The target is an ABC transporter ATPase from Bacteroidota, or possibly a single domain of it. Its binding site spans helices, strands and loops, and mixes hydrophobic side chains with charged ones. The binder is a minibinder of 69 residues.

Target sequence: MLTPKIAHLPDFDDASRVWVYVSARPLSQAEAETLQEAIDDFTERWTAHNRALKAVGEVFARQFVLLMVDESQAGASGCSIDQSVHFLEAMSHQMGVDLLERMRFGWVEDGRLHMAHRDEFAEYVRSHRIGPSTLVVNTLVQTKRDLRERWLVSFDQSWHQRVV

Starting binder: QRPKTAEEAREEYEELRRLWREYFGEDLPFEDVDFSEFDPGDPGFLLEFEQYTAYAQLAIEKAAEEEEQ

A model of the two together, with the target as the first chain:
């Protein structure tokens, strides 16, 4: 599966707000399961101005953390975002892995997800391993709709081409 | 350098928007940032702000270097 499951949840509005985070390395299966349980606990307790948020989260492909809030009832606040960052920082310390990596990029090759830091990714572009039509992972999606429709985009239509 | 006020953050963001349009001929491909929520002592907002700006800044720096060549 190459698209996160939360992109298809029928009970969340397509305008639901999405945050995507990247692990600095692949998580083990055990690490991903532990993190998923912690995410489930966090989103169940996640609030804005003492109101519960309608939220879910997903560890995807042992590489990504996604958080999603349906803001039709209560929207995320600066304090809510701070809660989620503190949660991810705490999990990063617990697990010994940085979950807030920004310069690891994903692409699809032979139906499989691959990840590399920007410098290696750029070398793969220069050597034509990653071409204009290669599907790359758009971690800057901001809504459930875009998560469903624009998670994978061609390299030549992506922000990645501007930073390699 | 992290911005210390909402005004500094907004000014930095708008300069990135101007430069992006200058180098790439399009609007910055991120949603508008609500700076009324900005608190310089709040790491959550700063992380979100940096998520929007880090790629823009890198892209602009790279484009500027290539133009000088």
């Amino acid at each position: 599966m190459l698209t996160p499951k939360i992109a298809h949840l029928p009970d969340f509005d397509d305008a639901s707000r999405v945050w995507v985070y990247v692990s600095a390395r692949p998580l083990s299966q055990a690490e991903a399961e532990t993190l998923q349980e912690a995410i489930d606990d966090f989103t169940e307790r996640w609030t804005a101005h003492n109101r519960a948020l309608k939220a879910v989260g997903e560890v995807f492909a042992r590489q990504f953390v996604l958080l999603m809030v349906d803001e039709s009832q209560a929207g995320a606040s600066g304090c809510s975002i701070d809660q989620s960052v503190h949660f991810l920082e705490a999990m990063s310390h617990q697990m010994g892995v940085d979950l807030l990596e920004r310069m690891r990029f994903g692409w699809v090759e032979d139906g499989r997800l691959h990840m590399a830091h920007r410098d290696e990714f750029a070398e793969y572009v220069r050597s034509h391993r990653i071409g204009p039509s290669t599907l790359v992972v758009n971690t800057l999606v901001q809504t459930k709709r875009d998560l469903r429709e624009r998670w994978l985009v061609s390299f030549d239509q992506s922000w990645h081409q501007r930073v390699v | 350098q992290r911005p210390k006020t909402a005004e500094e953050a907004r000014e930095e963001y708008e300069e990135l928007r101007r430069l992006w349009r200058e180098y790439f001929g399009e609007d910055l491909p991120f949603e508008d940032v609500d700076f009324s929520e900005f608190d310089p002592g709040d790491p959550g907002f700063l992380l979100e702000f940096e998520q929007y700006t880090a790629y823009a800044q890198l892209a602009i720096e790279k484009a500027a270097e290539e133009e000088e060549q």

Every structure and binding effect here is a computed estimate that experiments would have to confirm.

At the outset, the binder's first helix and the loop after it meet the target's Arg162, Leu140 and Gln142. Its second helix runs from the target's Asp82 past Arg102 and Met103 to Val164. Each design is compared with the parent sequence, meaning the best one so far.

Would you keep E31L/P43D/E50V or drop it? Either way; predicted binding stays about the same. Leucine at binder position 31 gives up glutamate's packing and backbone hydrogen bond with the target's Gln142. Positions 43 and 50 only graze the target before and after. The Gln142 contact seems dispensable in this setting, and the parent sequence stays.

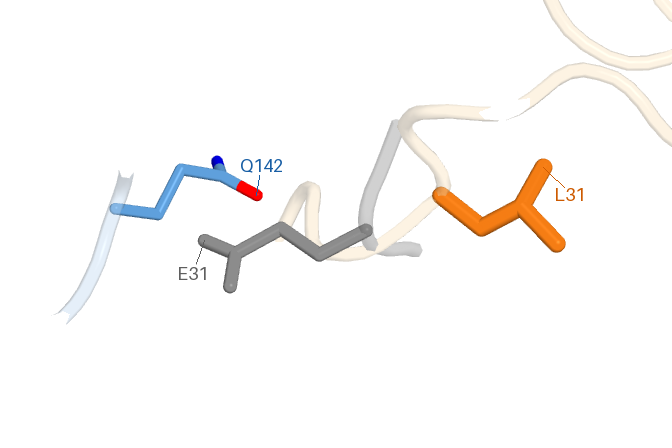
E31L beside the target's Gln142, with the old side chain in gray, the new one in orange and target residues in blue. Only one of the repeated predictions is pictured each time, with dashes for its possible hydrogen bonds; the text goes by what most predictions agree on, which may be fewer bonds.

If E26V/E31D were adopted, would it be worth keeping? No, predicted binding declines, and the binder cannot be placed with confidence. In the parent sequence, its Glu26 forms a salt bridge with the target's Arg162, and its Glu31 meets Gln142. Valine cannot pair with a charge. Since leucine is tolerated at 31, the salt bridge is the likelier loss, though aspartate could bring problems of its own.

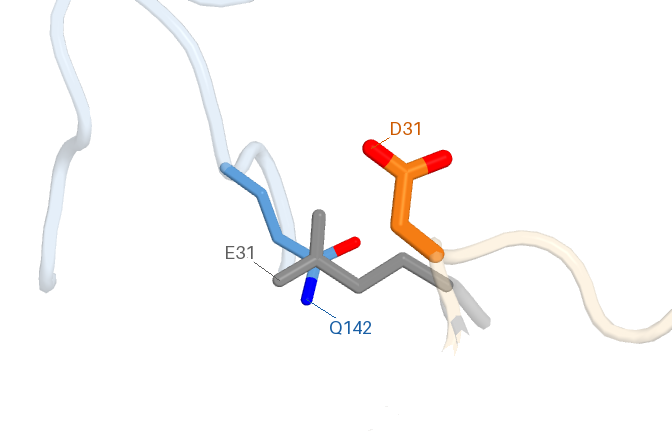
E31D near the target's Gln142.

Would A54E/Y55I be preferred over the parent sequence? Yes, it is predicted to bind better. The binder's Ala54 has no lasting contact, whereas glutamate forms a salt bridge with the target's Arg102 and rests on Met103. The binder's Tyr55 spreads across Arg102, Met103, Phe105, Leu140 and Trp159, and hydrogen bonds to the Arg102 backbone. Isoleucine keeps just the hydrophobic contacts with Met103 and Trp159. A charge pair beside a compact greasy side chain plausibly suits this patch, though neither replacement can be credited alone. Both are carried forward.

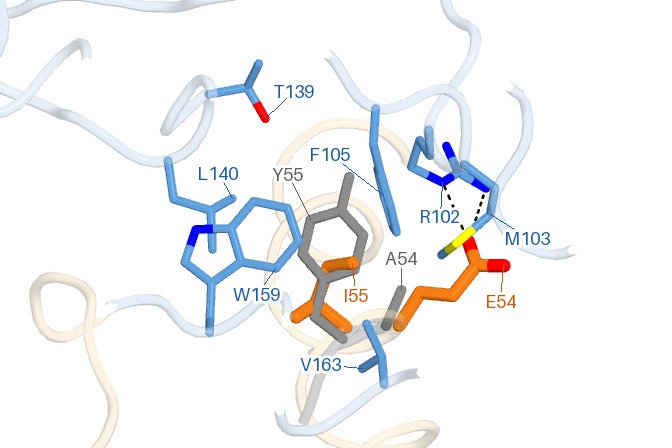
A54E/Y55I among the target's Arg102, Met103, Phe105, Leu140 and Trp159.

Is G44L/Y52V expected to keep, gain or lose binding? It is likely to lose binding. Leucine at 44 leans on the target's Val85 and His86, but glycine's backbone hydrogen bond to Asp82 disappears. The binder's Tyr52 lies against the target's Leu140 and Gln142, while the shorter valine hardly reaches Gln142. The added packing apparently does not repay these losses.

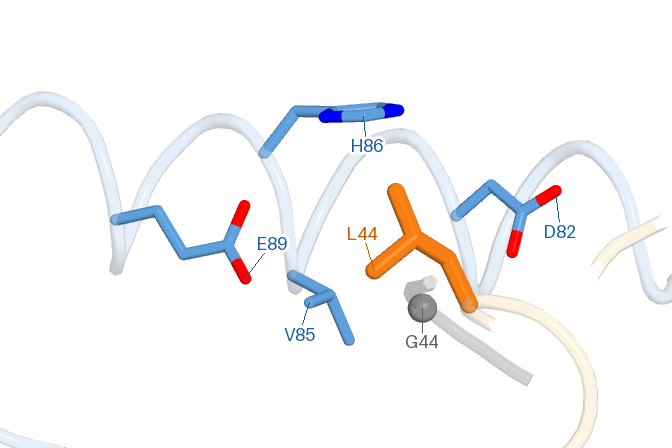
G44L with the target's Asp82, Val85, His86 and Glu89.

Should F24K/P43A be kept or dropped? Drop it; predicted binding suffers badly, and no reliable arrangement of the complex emerges. The binder's Phe24 normally lies against the target's Arg162, while its Pro43 only brushes Asp82. Lysine would put a positive charge where an aromatic ring shelters an arginine. That is the likelier cause, since position 43 has already accepted aspartate.

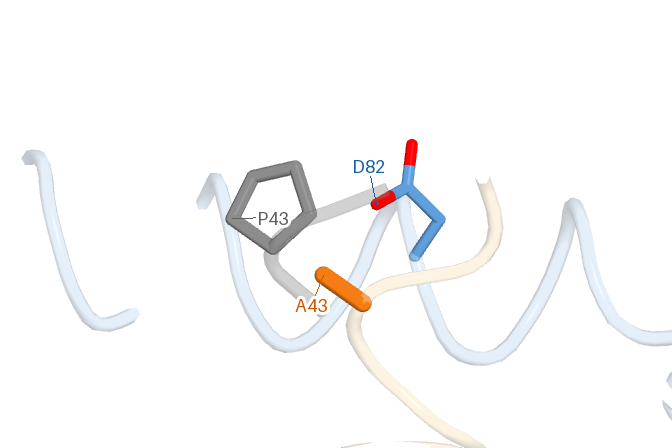
P43A near the target's Asp82.

Would F30E/E50L be worth adopting? No, modelled binding falls sharply, leaving the binder's position uncertain. In the current parent sequence, the binder's Glu50 forms a salt bridge with the target's Arg102, which leucine cannot do. That may explain why a hydrophobic replacement was harmless earlier, when Glu50 scarcely met the target. The binder's Phe30 only skims Leu140 and Gln142, but a charge in its place could also unsettle the loop.

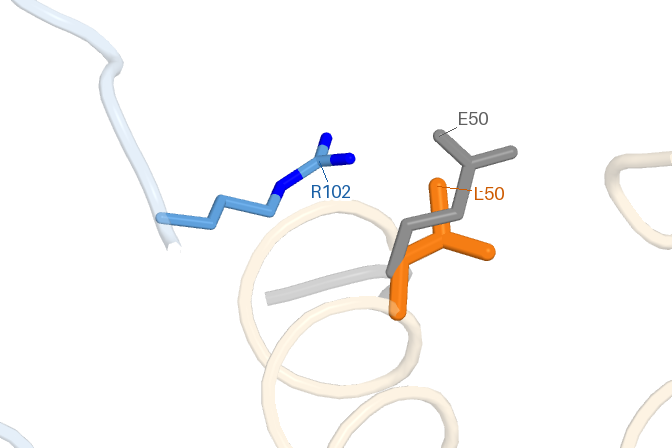
E50L beside the target's Arg102.

Does D32N/E37A engage the target better than the parent sequence? Yes, the model favors it. The binder's Asp32 has no stable partner, while Asn32 makes a backbone hydrogen bond with the target's Gln142. Alanine at 37 gives up glutamate's packing on the target's Ser77 and Gly78 and its hydrogen bond to the Gly78 backbone. Elsewhere, the binder's Pro29 settles on Leu140 and its Leu47 gains a backbone hydrogen bond with Arg102. Shedding two negative charges may help the loop sit better. This becomes the parent sequence.

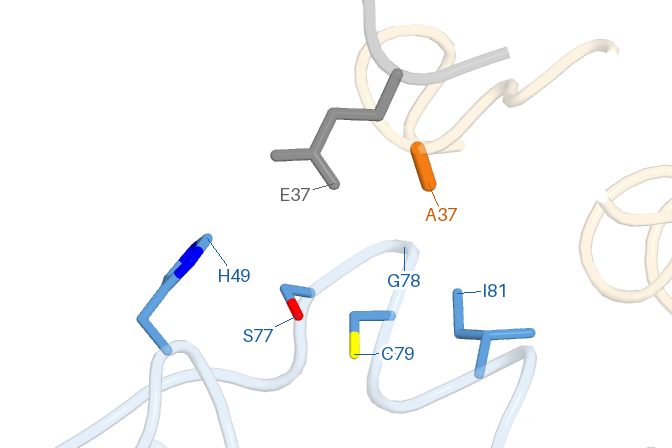
E37A near the target's Ser77, Gly78 and Ile81.

Will L47N/F49W keep, gain or lose binding? The prediction is a loss. The binder's Leu47 rests on the target's Val85 and makes a backbone hydrogen bond with Arg102. Asparagine still hydrogen bonds to Arg102 but abandons Val85, and the binder's Gln51 slips off the target's Tyr21. Position 49 has no persistent contact either way, so the missing hydrophobic packing is the more evident explanation.

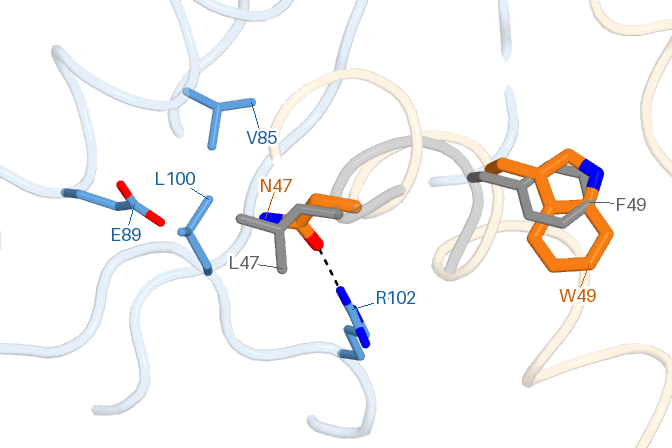
L47N/F49W with the target's Val85, Glu89, Leu100 and Arg102.

Would you keep E50L/E54R? Drop it; computed binding is far weaker. Both binder glutamates form salt bridges with the target's Arg102. Leu50 finds no regular partner, and Arg54 only brushes the target's Met103. The design removes both charge pairs and brings a positive side chain near a positive one, which probably accounts for the size of the loss.

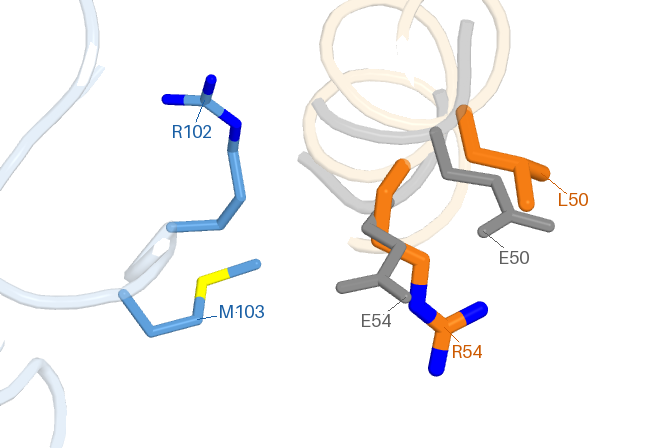
E50L/E54R opposite the target's Arg102 and Met103.

If F30L/D39N were adopted, would it earn its place? No, predicted binding declines. Asparagine at 39 turns a like-charge encounter with the target's Asp82 into a hydrogen bond, which looks helpful. Position 30 touches the target only lightly with either side chain, yet the binder's Pro29 leaves the target's Leu140 and Trp159, and its Asn32 loses the bond to Gln142. Phe30 may shape the loop that presents these neighbors.

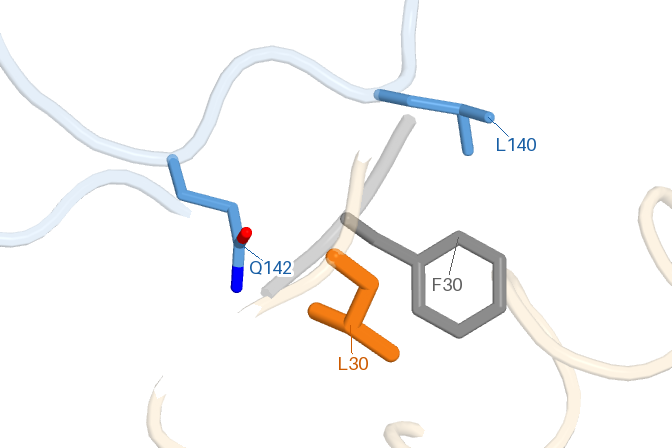
F30L near the target's Leu140 and Gln142.

Would F30T/E50Y be preferred over the parent sequence? No, the parent sequence is predicted to bind far better. Thr30 sits more closely on the target's Leu140 than phenylalanine does, but Tyr50 cannot reproduce the salt bridge with Arg102. The binder also loses the backbone hydrogen bonds from Asn32 to Gln142 and from Leu47 to Arg102, along with Tyr52's packing on Leu140. Both the loop and the helix appear disturbed.

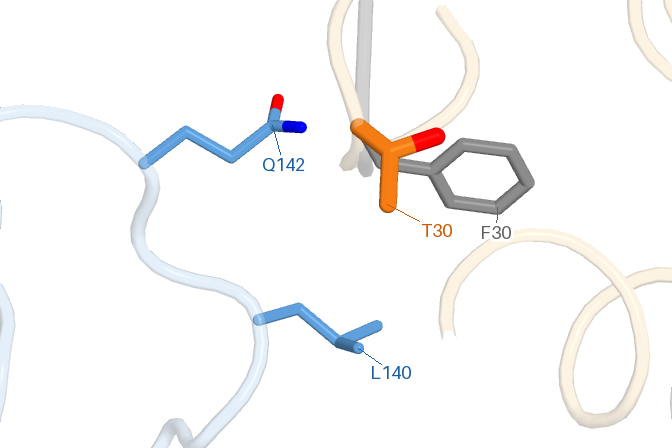
F30T beside the target's Leu140 and Gln142.

Is N32D/D42S/I55P expected to keep, gain or lose binding? It is likely to lose a great deal. Restoring the binder's Asp32 removes a backbone hydrogen bond with the target's Gln142. Serine at 42 hydrogen bonds to the target's Asp82, relieving a like-charge pairing but giving up aspartate's bond to His86. The binder's Ile55 now lies on Met103, Phe105 and Trp159, of which proline keeps only Trp159. Proline also lacks the backbone NH that a helix needs, so it may distort this stretch.

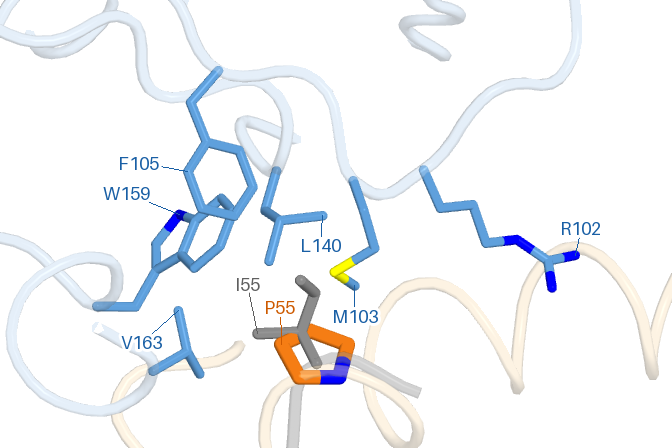
I55P among the target's Met103, Phe105 and Trp159.

Keep D42F/L58M, or drop it? Either way; predicted binding hardly shifts. Phenylalanine at 42 still lies against the target's Asp82, shedding both the charge repulsion and the hydrogen bond to His86. Methionine at 58 covers the same target residues as leucine: Met103, Arg118 and Val163. One flexible hydrophobic side chain seems able to stand in for another here. The parent sequence is unchanged.

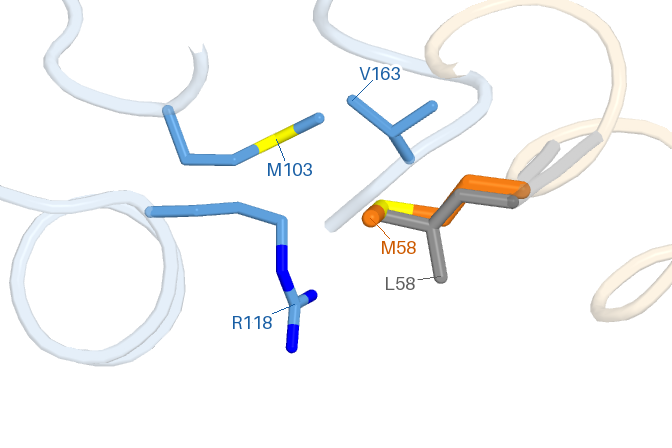
L58M against the target's Met103, Arg118 and Val163.

Would D42S/I55P be worth keeping? No, predicted binding drops steeply. The binder's Ser42 again hydrogen bonds to the target's Asp82, and Pro55 again loses Met103 and Phe105. Asn32 is retained this time, so this pair is damaging without N32D. Since position 42 tolerates a change as large as phenylalanine, the proline is the main suspect.

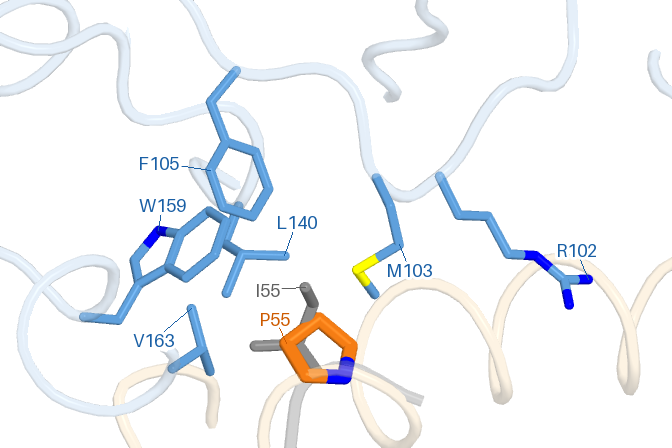
I55P with the target's Arg102, Met103, Phe105 and Trp159.

Would F24E/K62V engage the target better? No, it is predicted to bind much worse, with no dependable placement. The replacements remove the binder's Phe24 ring from the target's Arg162 and shorten Lys62, whose long chain lies along the target's Val163 and Val164. Glutamate could in principle pair with arginine, but the result suggests that charge is no substitute for the ring. Valine may share the blame.

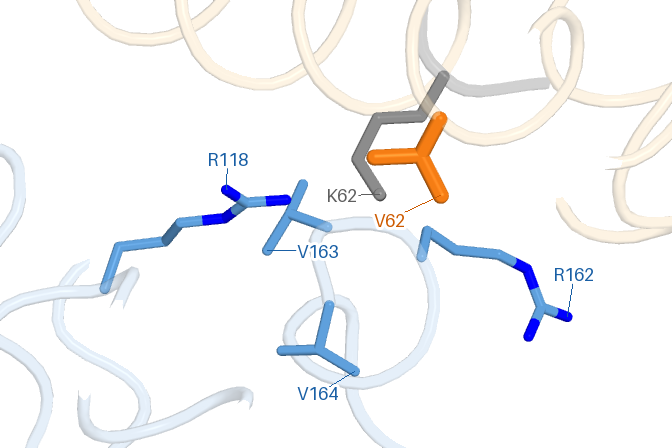
K62V near the target's Arg162, Val163 and Val164.

Does D34V/L47V/E54L stand to keep, gain or lose binding? It is expected to lose heavily. Binder position 34 remains on the fringe of the target's Arg17. Val47 keeps leucine's contact with the target's Val85 but not the backbone hydrogen bond to Arg102. Leu54 rests on Arg102 and Met103 without glutamate's salt bridge, and the binder's Ile55 leaves Phe105. Greasy contact seems a poor exchange for polar bonds around Arg102.

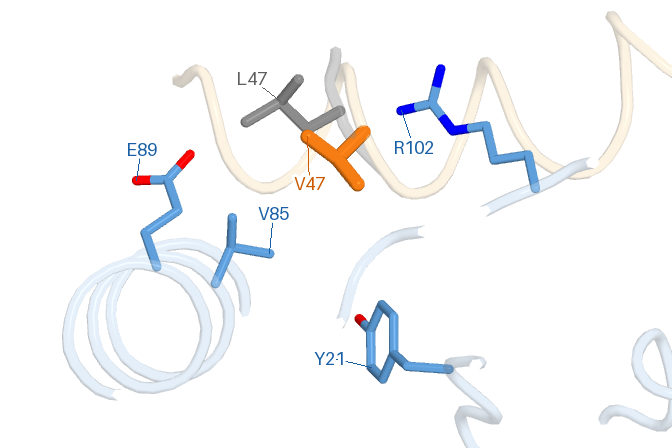
L47V with the target's Tyr21, Val85 and Arg102.

Would you keep or drop E26M/F30M/F45M? Drop it; modelled binding suffers greatly. Met30 and Met45 make closer contact than the phenylalanines did, on the target's Leu140 and Gly78 respectively. However, Met26 forfeits the salt bridge with the target's Arg162, and the binder's Pro29 lifts off Leu140 and Trp159. The lost charge pair and a rearranged loop probably outweigh the new packing.

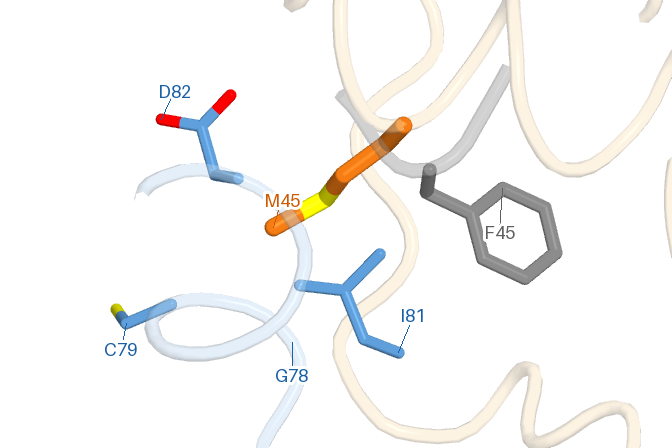
F45M near the target's Gly78, Ile81 and Asp82.

If F24E/L58W were adopted, would it be worth keeping? No, predicted binding declines severely, and the model cannot settle on a bound position. The binder again loses the ring that meets the target's Arg162, while tryptophan may crowd the space that Leu58 fills against Met103, Arg118 and Val163. Every design that replaces Phe24 shows this collapse, which points to that residue, although it is never changed alone.

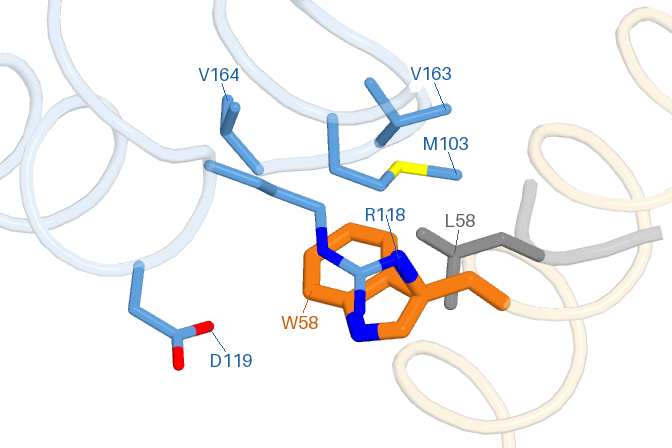
L58W beside the target's Met103, Arg118 and Val163.

Would D39Q/Q51K/E68A be preferred over the parent sequence? Yes, it is predicted to bind better. Glutamine at 39 removes a negative charge near the target's Asp82 and makes no lasting contact itself. The binder's Gln51 rests on the target's Tyr21, whereas the longer lysine hydrogen bonds to the backbone of the target's Val20. Position 68 stays clear of the target. Less repulsion and the new bond are both plausible contributors, and all three replacements are kept.

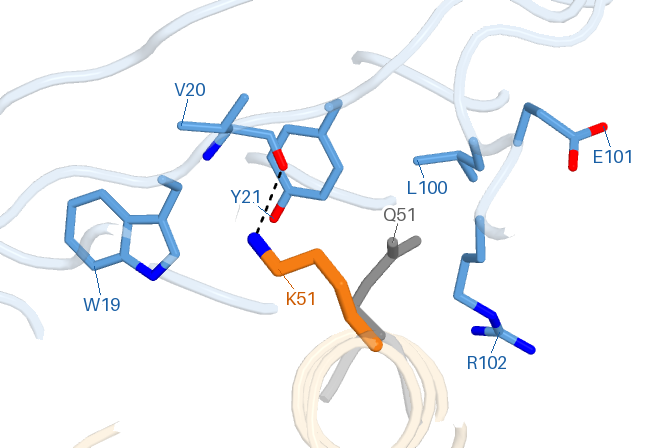
Q51K with the target's Trp19, Val20 and Tyr21.

The best design carries D32N/E37A/D39Q/Q51K/A54E/Y55I/E68A. It is predicted to bind far better than the starting binder, with a confidently modelled interface.

Final binder: QRPKTAEEAREEYEELRRLWREYFGEDLPFENVDFSAFQPGDPGFLLEFEKYTEIAQLAIEKAAEEEAQ

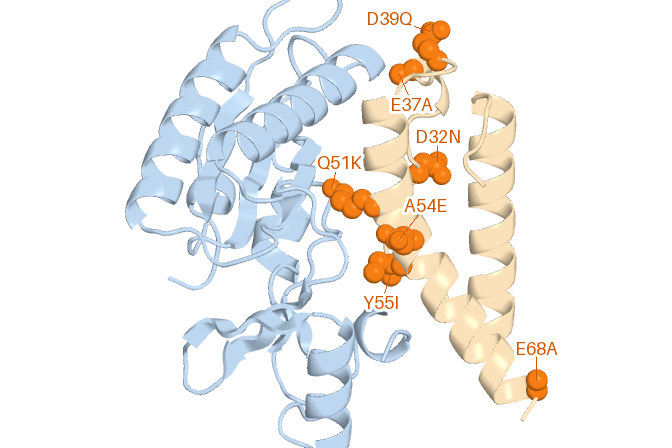
The final complex, with the target in pale blue, the binder in pale orange and side chains that differ from the start as orange spheres.

The predictions favor a binder that attends to two target arginines. Arg162 is best met by the aromatic Trp20 and Phe24, with Glu26 supplying the opposite charge. Arg102 is best met by glutamates at binder positions 50 and 54 and a backbone hydrogen bond from Leu47.

Around these, the models favor medium-sized hydrophobic side chains on an unbroken helix: Leu47 on the target's Val85, Ile55 on Met103, Phe105 and Trp159, and leucine or methionine at 58 on Met103 and Val163. The binder's Tyr52 covers Leu140 and Gln142, and its Lys62 lies along Val163 and Val164. Gly44 and Lys51 provide hydrogen bonds to the target's Asp82 and Val20, and the favored loop keeps Phe30 while carrying fewer acidic residues.

The predictions argue against a charge at binder position 24, proline at 55, replacing Phe30, and trading the arginines' acidic partners for greasy or positive side chains. Because the replacements always come in groups, these preferences remain inferences about individual positions.